We begin with an 85-residue minibinder that lays its second and third helices against a bacterial DUF1330 domain-containing protein. Every structure here comes from computation, and every effect on binding is inferred from it rather than observed.

The target sequence is: MAKAYVVAMLKINDAQAMGPYMTAVETTVTDHGGRYLVRGGAQHYTEGDPNPVAVVLEFPDSDSAIEWKSSGAYQEILPFRLDNSEGPLVICDGV

The starting design is: SYEELVEELEEEVEEVAERFEELIEEAEEKGKIGAQNAAEMYKGVLRNEANLILRSRLSDEEKAKKLEDLIEEYSNVTDDIKAAQ

The binder's second helix runs from the target's helical Met22 and Glu26, across the strand residues Arg39 and Val53, to loops carrying Gln43 and Pro52. Its third helix lies against the target's Ala15 and Gln16. Each trial modifies the best design so far, which we call the reference.

Our first trial puts tyrosine in place of Met41 and phenylalanine in place of Tyr42, both on the second helix. Met41 rests on the target's Met22, Tyr36 and Arg39, while Tyr42 touches Ala15 and Met22 and hydrogen-bonds to the backbone of Ala15 and Gly19. With these substitutions, predicted affinity falls sharply. The new tyrosine misses Tyr36, and the phenylalanine, though it reaches the target's Met18, has no hydroxyl for the backbone bonds. Either loss could be responsible.

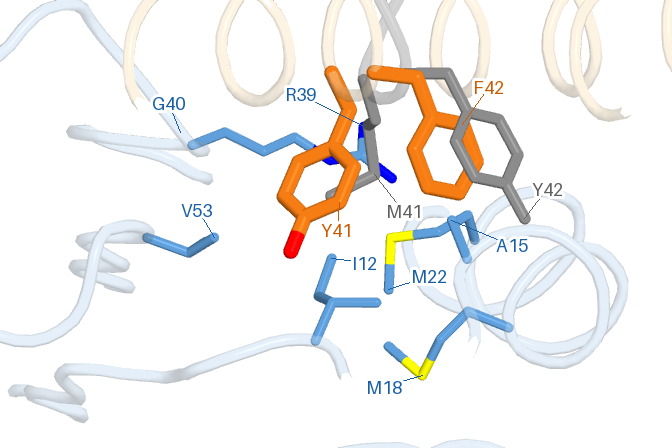
Tyrosine for Met41 and phenylalanine for Tyr42 near the target's Ala15, Met22 and Arg39, with old side chains gray, new ones orange and target residues blue. Dashes in these pictures mark polar contacts in a single prediction; some don't hold up in repeat predictions, and the text doesn't count them.

Next come aspartate in place of Asn37, which touches the target's Glu26, and glutamine in place of Glu40, which forms a salt bridge with its Arg39. If this pair is tested, it should come out level with the reference. The aspartate sets its negative charge beside Glu26, and the glutamine only grazes Arg39. Both look unfavorable, so charge at these positions seems to count for little.

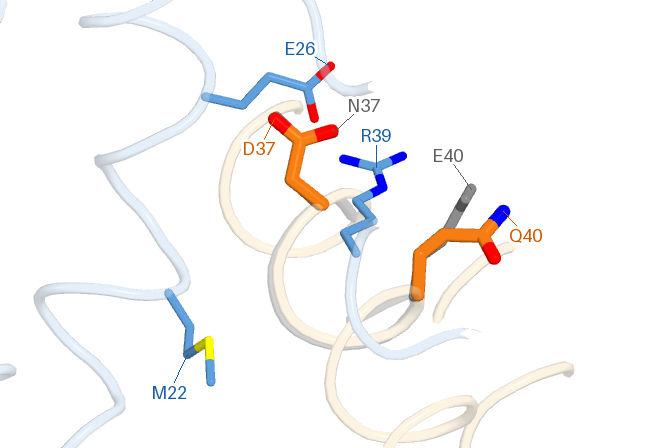
Aspartate for Asn37 and glutamine for Glu40, with the target's Glu26 and Arg39.

On the third helix, we try tryptophan in place of Tyr74, which lies against the target's Ala15. When it is introduced, the modelled complex is much weaker. The tryptophan cannot be placed with confidence, so we can only suspect that its larger ring fits poorly.

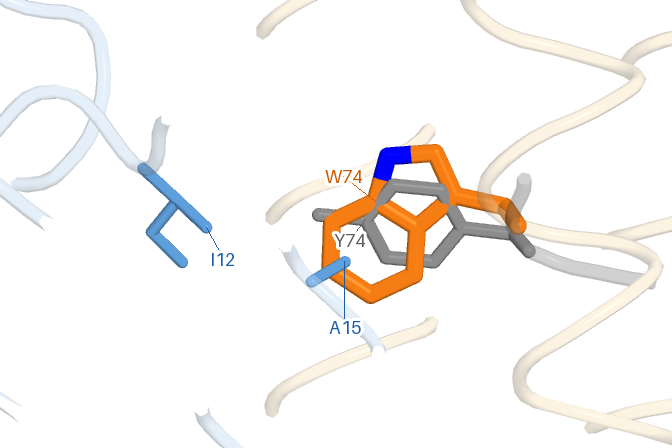
Tryptophan for Tyr74, with the target's Ile12 and Ala15.

Now take alanine in place of Glu40, the partner of the target's Arg39, and leucine in place of Tyr42, which bonds to the target's backbone. With both, computed affinity drops steeply. The alanine makes no lasting contact and the leucine keeps only Met22; neighboring binder residues also lose their hold on Glu26, Tyr36 and Ile12. Since the salt bridge seemed dispensable earlier, suspicion falls on losing the tyrosine, though that substitution is not isolated.

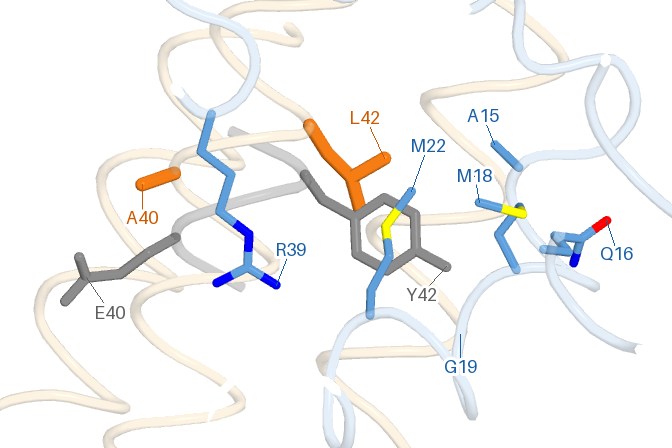
Leucine for Tyr42 and alanine for Glu40, with the target's Ala15, Gly19, Met22 and Arg39.

Further along the second helix, we put asparagine in place of Gly44 and alanine in place of Asn48. Gly44 hardly reaches the target's Gly40, while Asn48 touches Gln43 and hydrogen-bonds to the backbone of Gln43 and Pro52. If tested, this design is expected to come out ahead of the reference. Asn44 now bonds to the backbone of the target's Arg39 and rests on Gly40, while Ala48 merely brushes the loops. The new bond may be better placed than the old ones, or alanine may steady the helix; we cannot divide the credit. Both substitutions are carried forward.

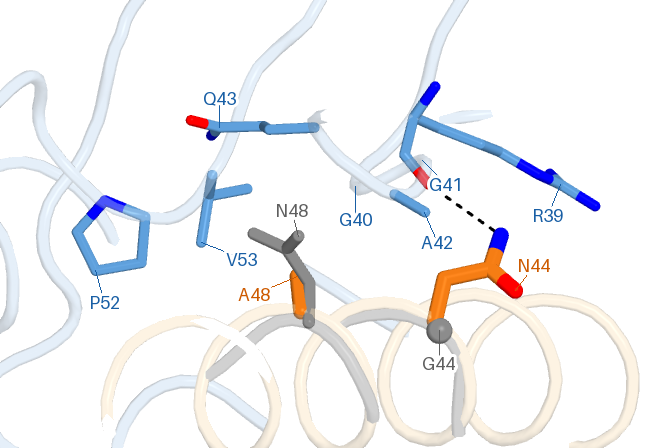
Asparagine for Gly44 and alanine for Asn48, with the target's Arg39, Gly40, Gln43 and Pro52.

We then try methionine in place of Asn37, beside the target's Glu26, and isoleucine in place of Val77, which sits on its Ala15 and Gln16. When they are introduced, the predicted complex is weaker. Both keep their partners, but elsewhere the binder's Glu49, Arg55 and Asn76 lose contact with the target. Perhaps the added bulk shifts how the helices sit.

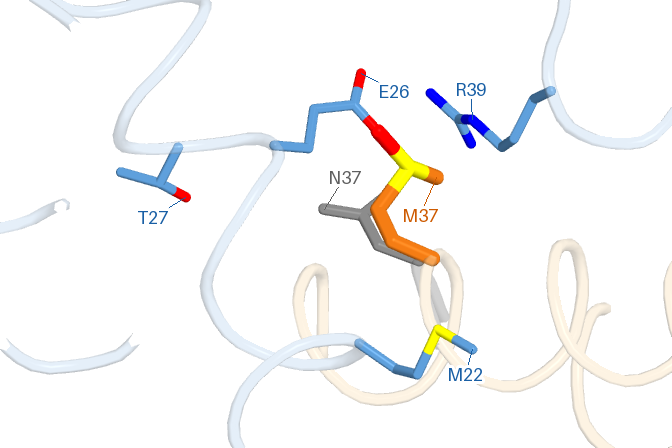
Methionine for Asn37, with the target's Met22, Glu26 and Arg39.

Consider histidine in place of Leu52, which lies on the target's Pro52 late in the second helix. With histidine, predicted affinity rises. The partner is still Pro52, so the contacts alone do not explain the gain, although a flat, polar ring may suit a proline in a loop better than leucine does. His52 joins the reference.

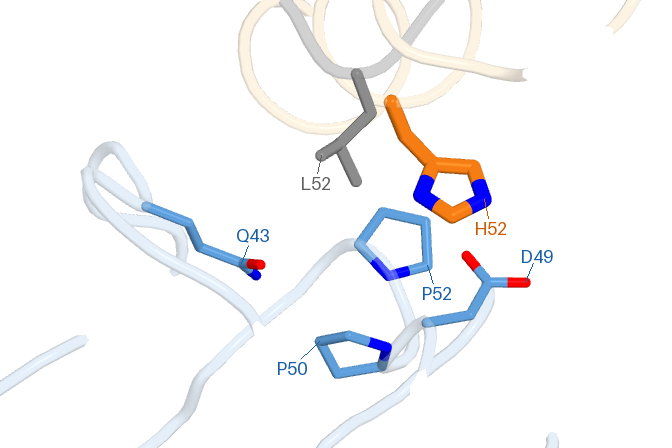
Histidine for Leu52, with the target's Asp49, Pro50 and Pro52.

Next is arginine in place of Glu68, a third-helix residue with no persistent target contact. If tested, it should bind about as well as the reference. The arginine finds no partner either, so the reversed charge is probably too distant to matter.

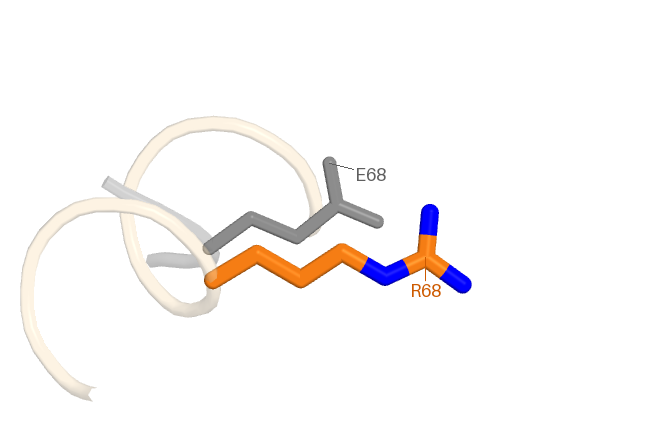
Arginine for Glu68, with no target residue near enough to draw.

Back on the second helix, we combine aspartate in place of Glu40, paired with the target's Arg39, and isoleucine in place of Val45, nestled against its Ile12 and Val53. When these are introduced, the modelled complex is essentially no different. The shorter acid keeps the salt bridge, and the isoleucine trades Ile12 for Met22, apparently an even exchange.

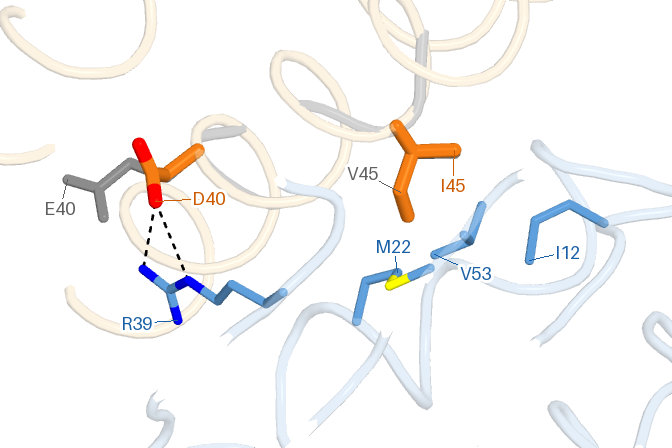
Isoleucine for Val45 and aspartate for Glu40, with the target's Ile12, Met22, Arg39 and Val53.

What about isoleucine in place of Val45 alone, at that same patch? With it, predicted affinity stays where it was. The isoleucine now touches the target's Ile12, Met22 and Val53 together, which suggests that this hydrophobic patch has room for another carbon but does not reward it.

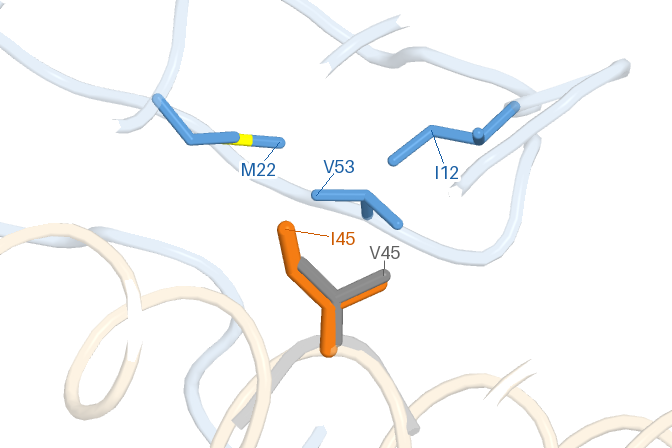
Isoleucine for Val45, with the target's Ile12, Met22 and Val53.

We also pair isoleucine in place of Val45, against the target's Ile12 and Val53, with valine in place of Glu49, which touches its Pro52. If tested, this design is expected to match the reference. The isoleucine again adds Met22, and the valine still meets Pro52, so that contact seems not to need a charge.

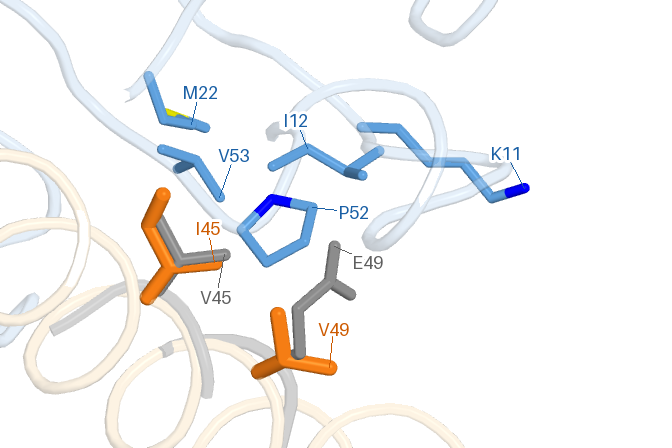
Isoleucine for Val45 and valine for Glu49, with the target's Ile12, Met22, Pro52 and Val53.

Now we try methionine in place of Ala48, which skims the target's Gly40 and Pro52, and threonine in place of Asn76, which rests on its Gln16. When both are introduced, the computed complex is weaker. The methionine spreads over the target's Gly41, Ala42 and Gln43, while the threonine scarcely reaches Gln16. A long, greasy side chain may suit that loop poorly, or the loosened Gln16 contact may be the cost.

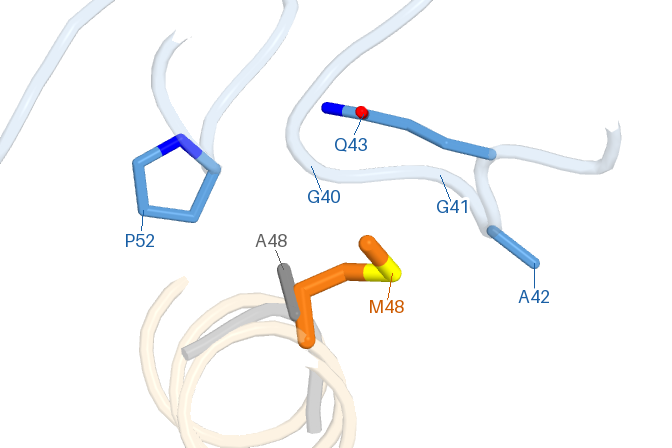
Methionine for Ala48, with the target's loop from Gly40 to Gln43 and its Pro52.

We return to the third helix with leucine in place of Tyr74, the neighbor of the target's Ala15. With leucine, predicted affinity falls a long way. It barely reaches Ala15, and the binder's Val45, Asn76 and Val77 lose contacts too. Taken with tryptophan, this suggests that tyrosine's particular size and shape help seat both helices.

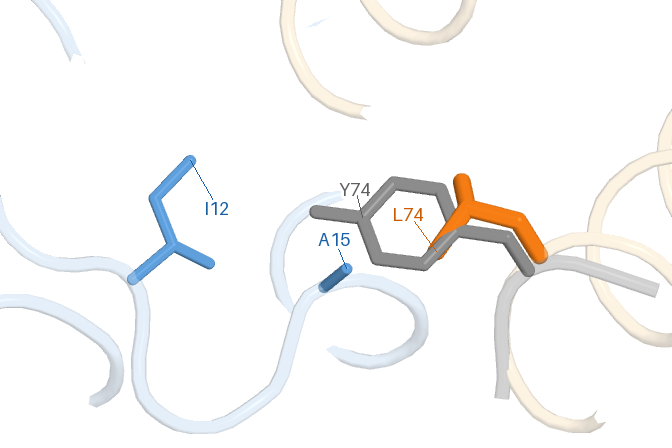
Leucine for Tyr74, with the target's Ile12 and Ala15.

Next we put aspartate in place of Glu40, opposite the target's Arg39, and alanine in place of Thr78, which has no stable target contact on the third helix. If tested, the pair should finish even with the reference. The salt bridge survives and the alanine stays out of contact, so the target probably sees little change.

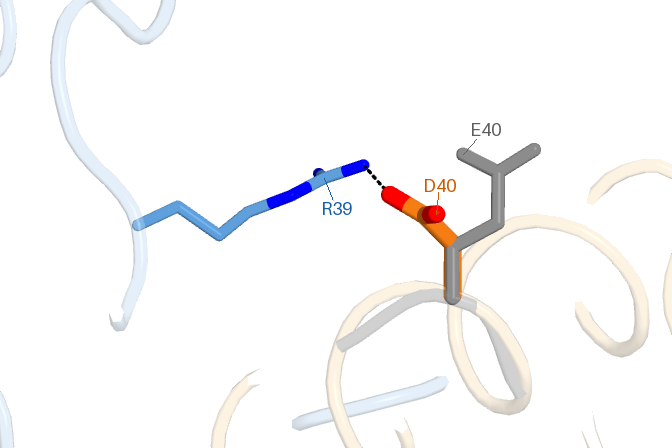
Aspartate for Glu40, with the target's Arg39.

Then comes lysine in place of His52, which lies on the target's Pro52. When it is introduced, the modelled complex is weaker. The lysine gains a salt bridge to the target's Asp49 and a hydrogen bond to the backbone of Pro50, but leaves Pro52, and the binder's Met41 slips off Tyr36. Those polar bonds, probably competing with water, seem worth less than a ring against the proline.

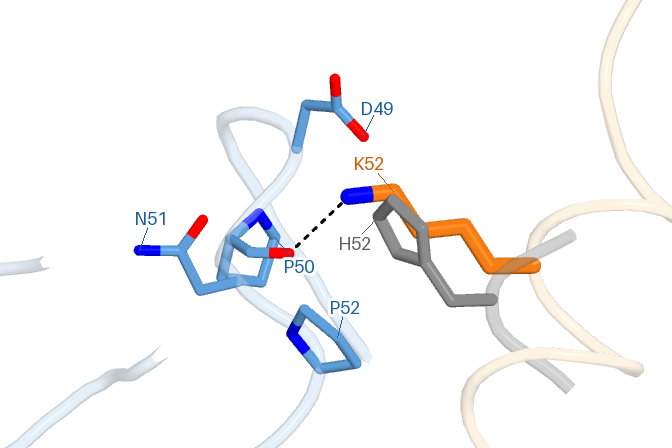
Lysine for His52, with the target's Asp49, Pro50 and Pro52.

On the third helix, we try alanine in place of Glu73, which touches the target's Ala15 and bonds to its backbone, but sits near the like charge of Asp14. With alanine, predicted affinity holds steady. The position loses its contacts, and relief from repulsion may offset the missing bond.

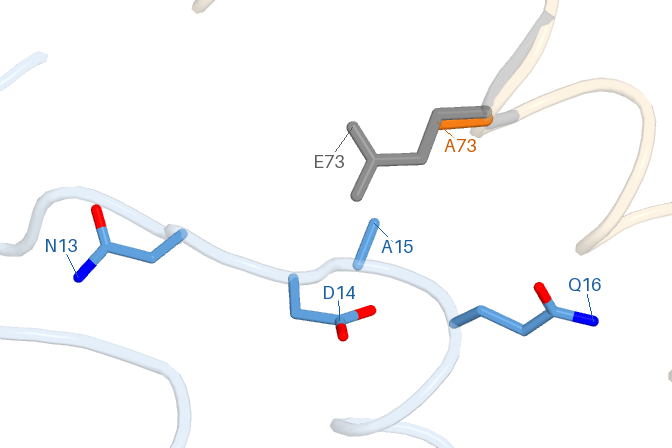
Alanine for Glu73, with the target's Asp14, Ala15 and Gln16.

The best design overall therefore has asparagine in place of Gly44, alanine in place of Asn48 and histidine in place of Leu52. It is predicted to bind better than the starting design, with a confidently modelled interface.

Its sequence is: SYEELVEELEEEVEEVAERFEELIEEAEEKGKIGAQNAAEMYKNVLRAEANHILRSRLSDEEKAKKLEDLIEEYSNVTDDIKAAQ

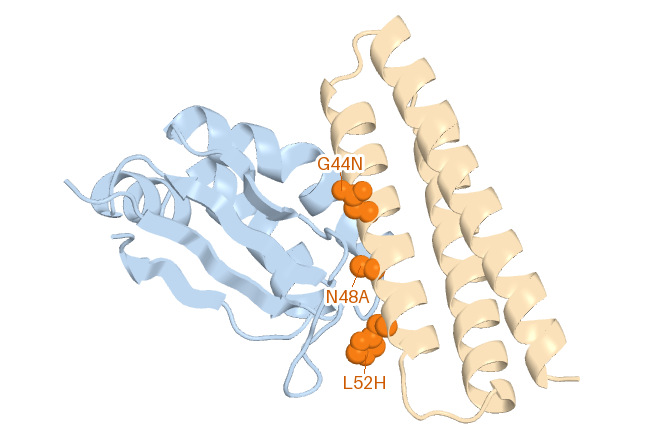
The final complex, with the target pale blue, the binder pale orange and the side chains that differ from the start as orange spheres.

So what does this target want? The predictions favor a binder with tyrosine at 74 against the target's Ala15, and tyrosine at 42 bonding to the backbone of Ala15 and Gly19. Beside them, they favor methionine at 41 across the target's Met22, Tyr36 and Arg39, though 41 and 42 are never changed alone. Position 45 takes valine or isoleucine against Ile12 and Val53. Toward the target's loops, the preference is for asparagine at 44 together with a small alanine at 48, and histidine at 52 against the proline.

The binder's glutamates at 40, 49, 68 and 73 appear negotiable. The predictions argue against tryptophan or leucine at 74, lysine at 52, and the tested pairs that remove Tyr42, enlarge 37 and 77, or put methionine at 48 with threonine at 76. On this surface, they favor close fit and well-placed backbone hydrogen bonds over added bulk or charge.